Side-chain requirements of a minibinder against a putative secreted protein from Planctomycetota

The starting design was a helical minibinder of 63 residues, modelled with its first and fourth helices against a putative secreted protein from Planctomycetota. The structures and binding effects described here, however plausible, were computed and not measured.

Target sequence: MSYAKQIFRVGLLGVSVAIASIGSSANAEETSKVDGSGQKVVVHLSHFTEDLHRCFMAVKVANLMQDYGAEVTLFVDLEGVRIAERKQELKFNWGPDSPSLAELYEKFAAGGGKVLVCPHCAKSAHVTDPGLKRNAQIAALPMLGKMLIEADKIMDY

Starting design: QEPITYLEMKELVDAIRATVKSKADVRKILRSFERHPKFKGMFSNPLARAFIRKLRDYKERLQ

Predicted complex (target, then binder):
Amino acid sequence: MSYAKQIFRVGLLGVSVAIASIGSSANAEETSKVDGSGQKVVVHLSHFTEDLHRCFMAVKVANLMQDYGAEVTLFVDLEGVRIAERKQELKFNWGPDSPSLAELYEKFAAGGGKVLVCPHCAKSAHVTDPGLKRNAQIAALPMLGKMLIEADKIMDY
Amino acid sequence: QEPITYLEMKELVDAIRATVKSKADVRKILRSFERHPKFKGMFSNPLARAFIRKLRDYKERLQ
């Protein structure tokens, strides 16, 4: 029995609803004062199951930058390539009444977010294009180099 | 039973690190996890893998 979950639910009922997503009504007004259009942002993620916290942070920050209007690419290498695989089950929540990693990733993709997968890490991990989510592709090295050099901001997770 | 969240998995790891101080006892916990499928049923597959990795990393740091 999930006693800890019941305690968390009861303790959070009075306050937790408003934090469910980036872009709540108050955040939407705040984002309209800051305009990220024209900004090219790279969010780099190099972790998966060895640090799922970094996965949540990377995808949350990617969504946040998109909410400000930036063009965001999620660049994944090392174990981070796994987040882009169709077969990985991402339906687990951060905490009570919080979105799942799957929901955060899907919001990123729906907002136009792209995922570029390191070609060497994909080869080493036996990841191929048919195994990737629709918004993800294995980058050619010239594409990857151009994207990184032209980025206005690069954030690492 | 209800699926656990990342934060609940982290709390379980933290509780183990606070109370279990030997490699042998961590190893017993890892074996018990494998032996009792209802513990695996508490996790999604990546979350279960993350839990196991955190315990293995903790074990390697112990005497």

Around helix 1, binder T5, Y6 and L7 lay along the target loop N93 to G95. Y6 and L7 formed backbone hydrogen bonds with it, and the Y6 ring rested against target L52, H53 and W94. Around helix 4, binder S44, P46 and L47 gathered about target F92, while binder A50 met target T49 and L52. Binder R49 hydrogen-bonded to target Q88, and binder R53 combined a hydrogen bond to target T49 with salt bridges to target E50 and E79. Each step mutated the parent sequence, meaning the best binder up to that point.

Step 1. L47->A with R53->L was predicted to weaken affinity for the target greatly. No reliable pose emerged. Alanine offered less surface to target F92, and leucine could not form salt bridges with target E50 and E79, so either mutation could have been responsible.

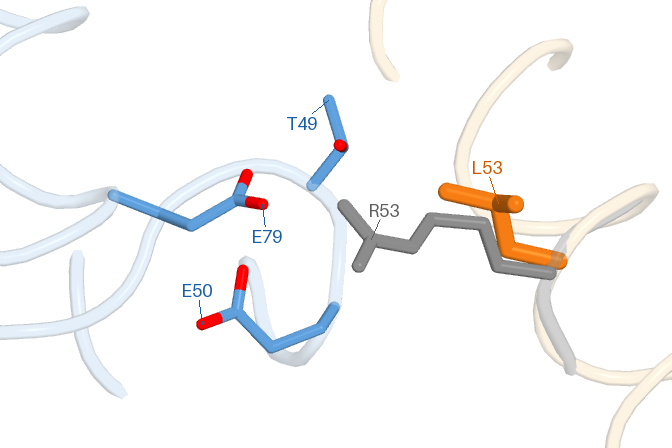
R53->L overlaid on the parent pose, with the old side chain gray, the new one orange, and target T49, E50 and E79 blue. In every panel, a dashed line is a polar contact in that particular model; some don't hold up in repeat predictions, and the text doesn't count them.

Step 2. As far as predicted binding went, N45->S with R49->Q was beneficial, and this variant became the parent sequence. The binder shifted, and S45 grazed target E89, where asparagine had made no lasting contact. Binder Q49 stayed against target T49 but lacked the hydrogen bond to target Q88. These small changes did not clearly explain the gain.

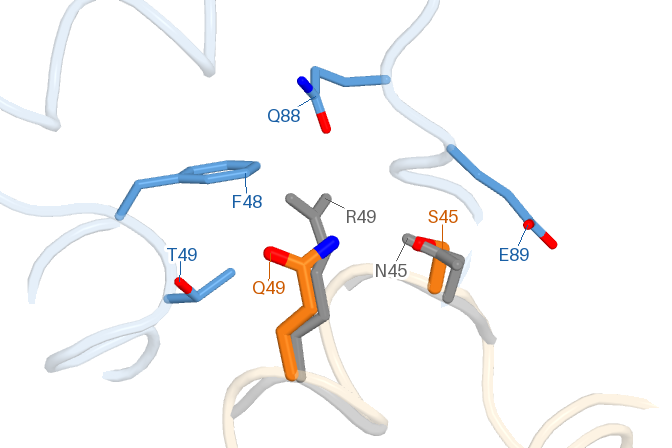
R49->Q and N45->S with target F48, T49, Q88 and E89.

Step 3. In the predictions, L7->P with S44->P appeared to compromise binding severely. Binder P7 still touched target W94 but lost the backbone hydrogen bond, as expected of a residue without an amide hydrogen. In the altered pose, binder P44 left target E89 and F92, and binder Y6 lost both its contact with target H53 and its bond to W94.

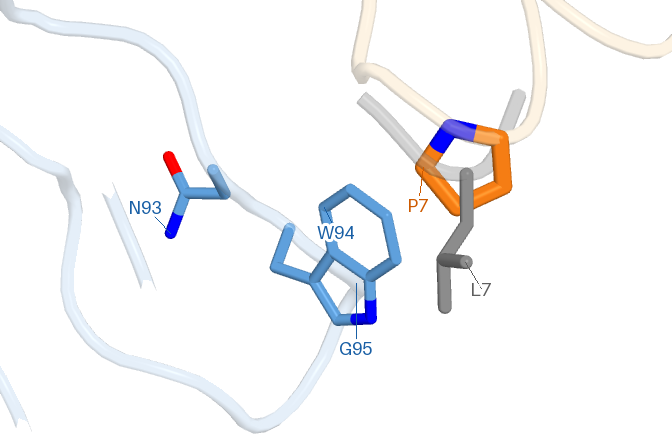
L7->P beside target N93, W94 and G95.

Step 4. Together, T5->S, Q49->R and K54->R lowered the computed affinity. Binder S5 kept the threonine's contacts, position 54 remained off the interface, and R49 regained its bond to target Q88. However, the pose moved, and binder R53 lost its packing against target T49 and its salt bridge to E79, which may have outweighed the recovered bond.

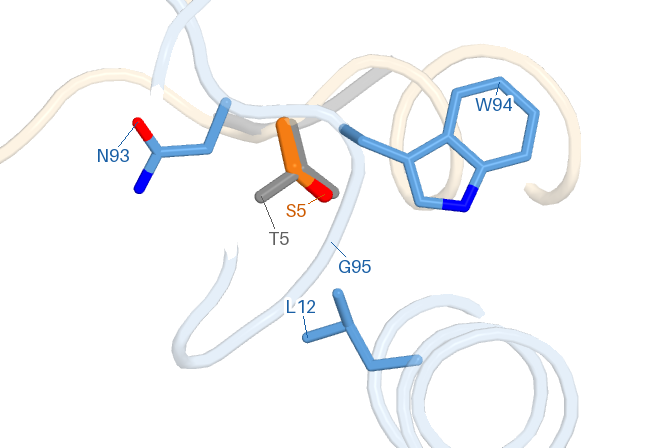
T5->S, with the parent overlaid on the new pose, near target L12, N93, W94 and G95.

Step 5. For modelled binding, the combination of P3->E, T5->Q and Y6->T was highly detrimental. The variant could not be placed with confidence. Threonine probably could not replace the ring that had lain against target L52, H53 and W94, although its effect was not separated from those of the other mutations.

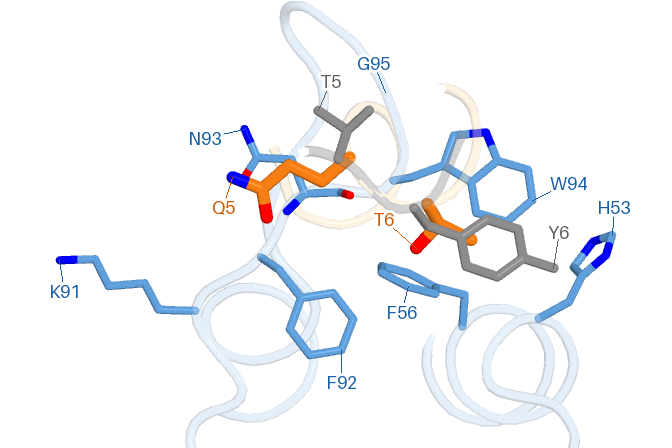
T5->Q and Y6->T overlaid on the parent pose, with target H53, F56 and K91 to G95.

Step 6. I4->K, P46->I and R53->L appeared to impair predicted binding. Binder K4 only brushed the target, and I46 exchanged target E89 for L52 while retaining F48 and F92. Binder L53 lay against target T49 and E50 without the arginine's hydrogen bond or salt bridges, a plausible cost. The accompanying shift also parted binder S44 from target F92 and binder Q49 from target T49.

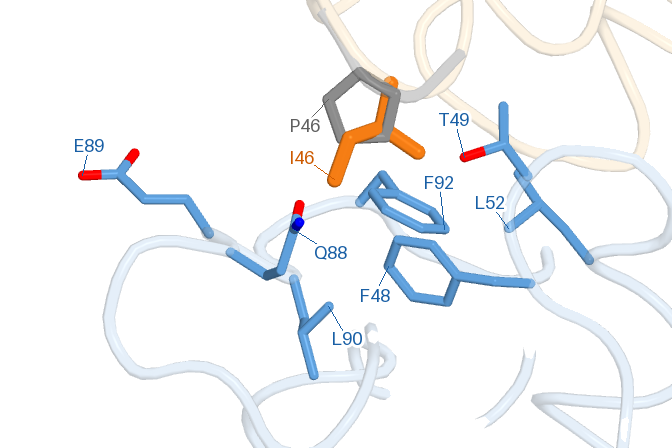
P46->I, with the parent overlaid on the new pose, among target F48, T49, L52, Q88, E89, L90 and F92.

Step 7. L7->P with L47->I sharply reduced the expected affinity, and no dependable pose was found. Proline again removed a backbone donor facing target W94, while isoleucine, which branches closer to the backbone than leucine, may have fitted poorly against target F92.

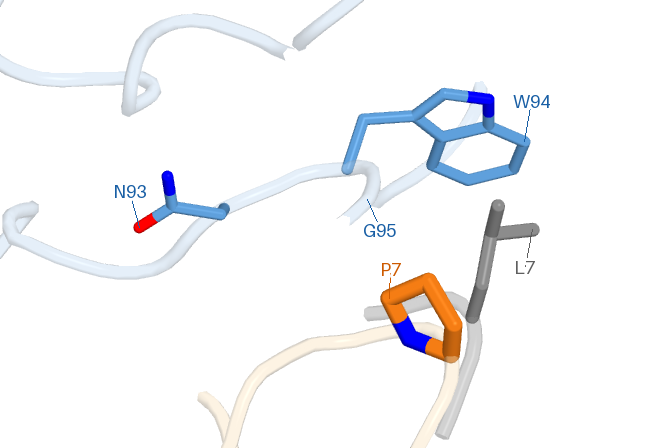
L7->P with target N93, W94 and G95.

Step 8. In terms of predicted binding, S44->Y with L47->Y was strongly unfavorable. Both original residues had touched target F92, and two large rings may have crowded that site, but the binder's placement was too uncertain to confirm this.

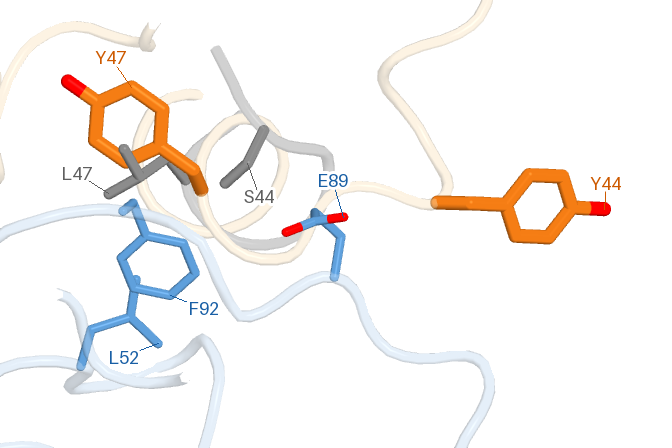
L47->Y and S44->Y near target L52, E89 and F92.

Step 9. As modelled, L7->E, L47->Y and A50->L appeared to undermine binding badly, leaving no credible pose. A charge replaced the leucine beside target W94, and bulk was added where binder L47 had met target F92 and binder A50 had met target T49 and L52. Any of these could have disturbed the fit.

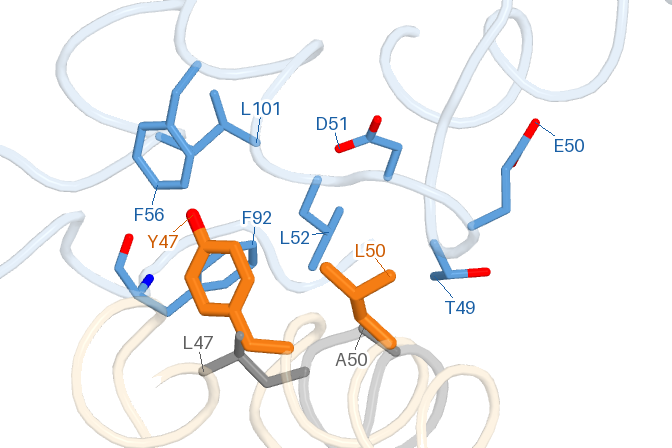
L47->Y and A50->L overlaid on the parent pose, with target T49 to L52, F56, F92 and L101.

Step 10. L47->E with Q49->D greatly weakened the computed affinity, and the complex was again poorly defined. Glutamate would put a charge against the nonpolar ring of target F92, and aspartate beside target T49 might have been repelled by the neighboring E50.

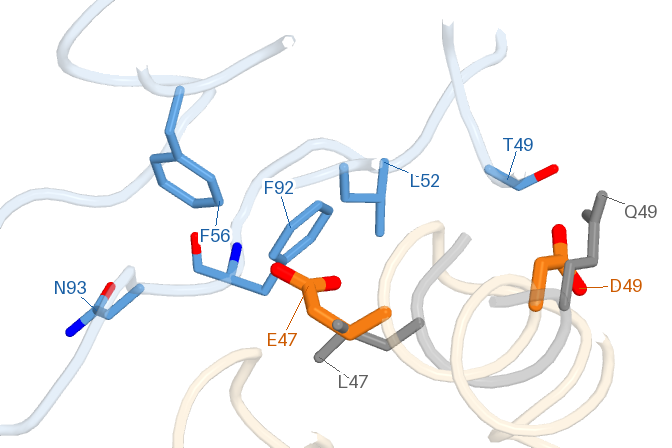
L47->E and Q49->D overlaid on the parent pose, with target T49, L52, F56, F92 and N93.

Step 11. Where predicted binding was concerned, L7->P, A24->E and P46->V were very harmful together. No trustworthy pose was obtained. In the parent sequence, A24 had no stable target contact and P46 lay against target F48, E89 and F92. Proline at binder position 7, unable to donate a hydrogen bond to target W94, was a likely cause.

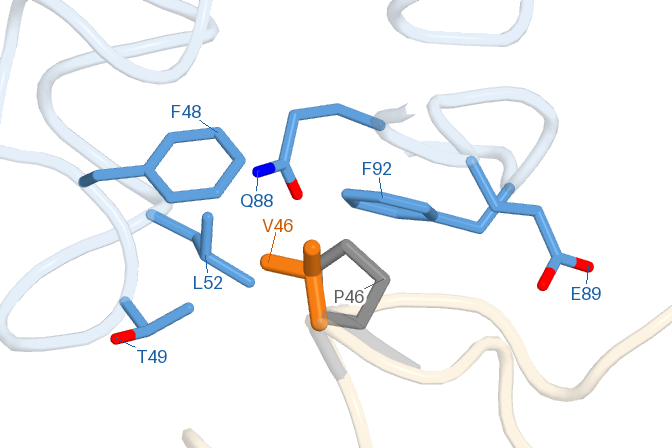
P46->V overlaid on the parent pose, with target F48, T49, L52, Q88, E89 and F92.

Step 12. T5->H with S44->Y appeared to compromise binding in the model. The pose changed, and binder H5 reached target P96 in addition to N93 and G95. Binder Y44, however, lost the serine's contacts with target E89 and F92, suggesting that a large ring was poorly accommodated there.

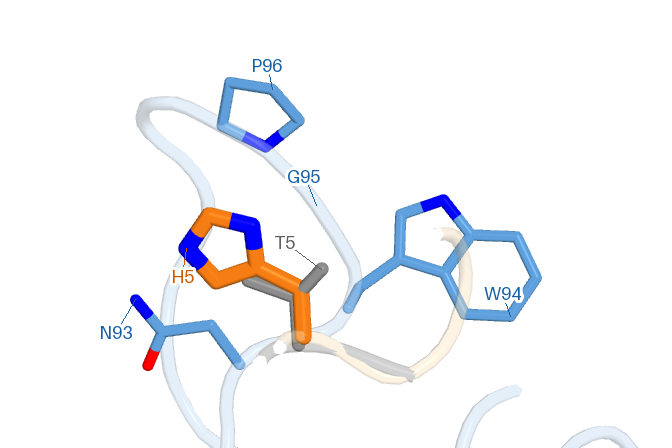
T5->H beside target N93, W94, G95 and P96.

Step 13. L7->Y, S44->R and R53->S caused a large fall in predicted affinity. Binder Y7 kept its backbone bond to target W94 but left G95, and neither R44 nor S53 held a stable target contact. As the binder moved, its Y6 also lost the bond to target W94, so the damage probably involved both halves of the interface.

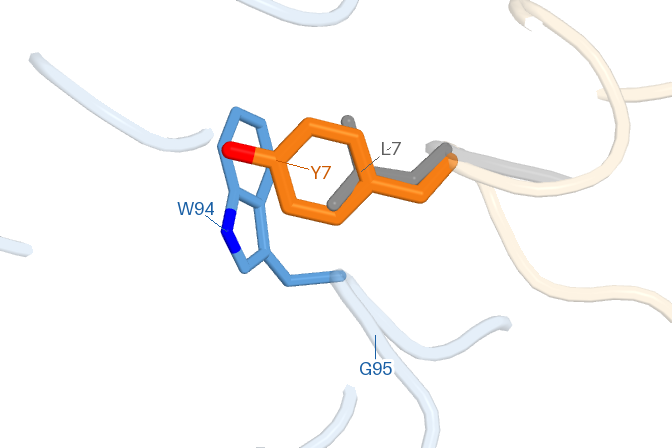
L7->Y, with the parent overlaid on the new pose, beside target W94 and G95.

Step 14. For computed binding, the combination of P3->M, A24->E and P46->V was beneficial, and it was carried into the parent sequence. Binder V46 kept target F48, E89 and F92 and added L52 and Q88, whereas M3 and E24 made no lasting contact. Binder S45 gained hydrogen bonding to target E89, although binder R53 lost its packing against target T49. Fuller packing by valine was a likely explanation, but was not isolated. Since A24->E and P46->V also occurred in step 11, this result pointed to L7->P as the liability there.

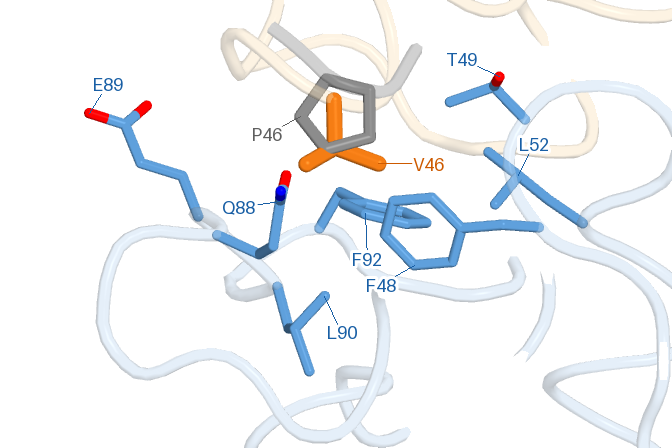
P46->V among target F48, T49, L52, Q88, E89, L90 and F92.

Step 15. According to the predictions, L7->N, S44->P and S45->G appeared to reduce binding. Binder N7 kept the backbone bond to target W94 and added a side-chain bond, but the pose shifted and binder Y6 lost its own bond to that residue. Binder P44 and G45 gave up the serines' hydrogen bonds to target E89, which probably contributed.

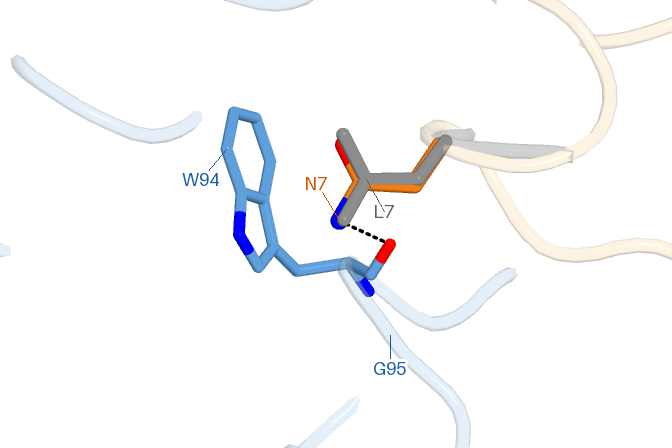
L7->N, with the parent overlaid on the new pose, beside target W94 and G95.

Step 16. Y6->R, L7->A and R53->E were predicted to weaken affinity severely, and no convincing pose remained. The first two removed aromatic and aliphatic surface from around target W94, while the third would set a negative charge against target E50 and E79. Their separate contributions could not be resolved.

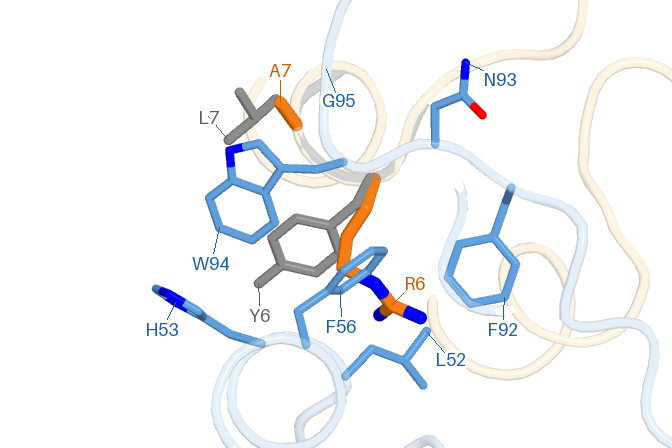
Y6->R and L7->A overlaid on the parent pose, with target L52, H53, F56 and F92 to G95.

The best design overall came from step 14 and carried P3->M, A24->E, N45->S, P46->V and R49->Q. Its predicted binding was far better than that of the starting design, and its interface was modelled with confidence.

Final design: QEMITYLEMKELVDAIRATVKSKEDVRKILRSFERHPKFKGMFSSVLAQAFIRKLRDYKERLQ

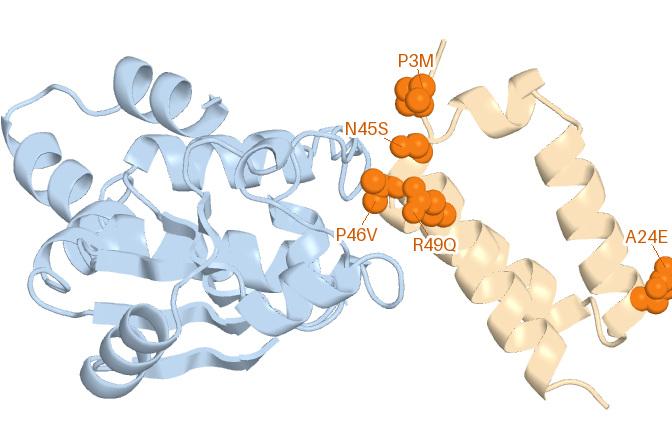
The final complex, with the target pale blue, the binder pale orange, and side chains that differ from the start as orange spheres.

Although no mutation was tested alone, the predictions favored a binder that held two patches together. In the first, binder Y6 supplied an aromatic ring for target L52, H53, F56 and W94, while binder L7 and T5 lay along the target loop, with backbone hydrogen bonds from positions 6 and 7. In the second, the predictions favored serines at binder positions 44 and 45 to bond with target E89, a compact nonpolar valine at 46 among target F48, L52 and F92, and leucine at 47 against target F92. They also favored neutral glutamine at binder position 49, small alanine at 50, and arginine at 53 to pair with target E50 and E79.

The changes to avoid, on the same predicted evidence, were proline at binder position 7, loss of the ring at 6, bulky residues or proline at 44, and loss or reversal of the charge at 53. Every variant that replaced binder L47, even with isoleucine, lacked a reliable pose.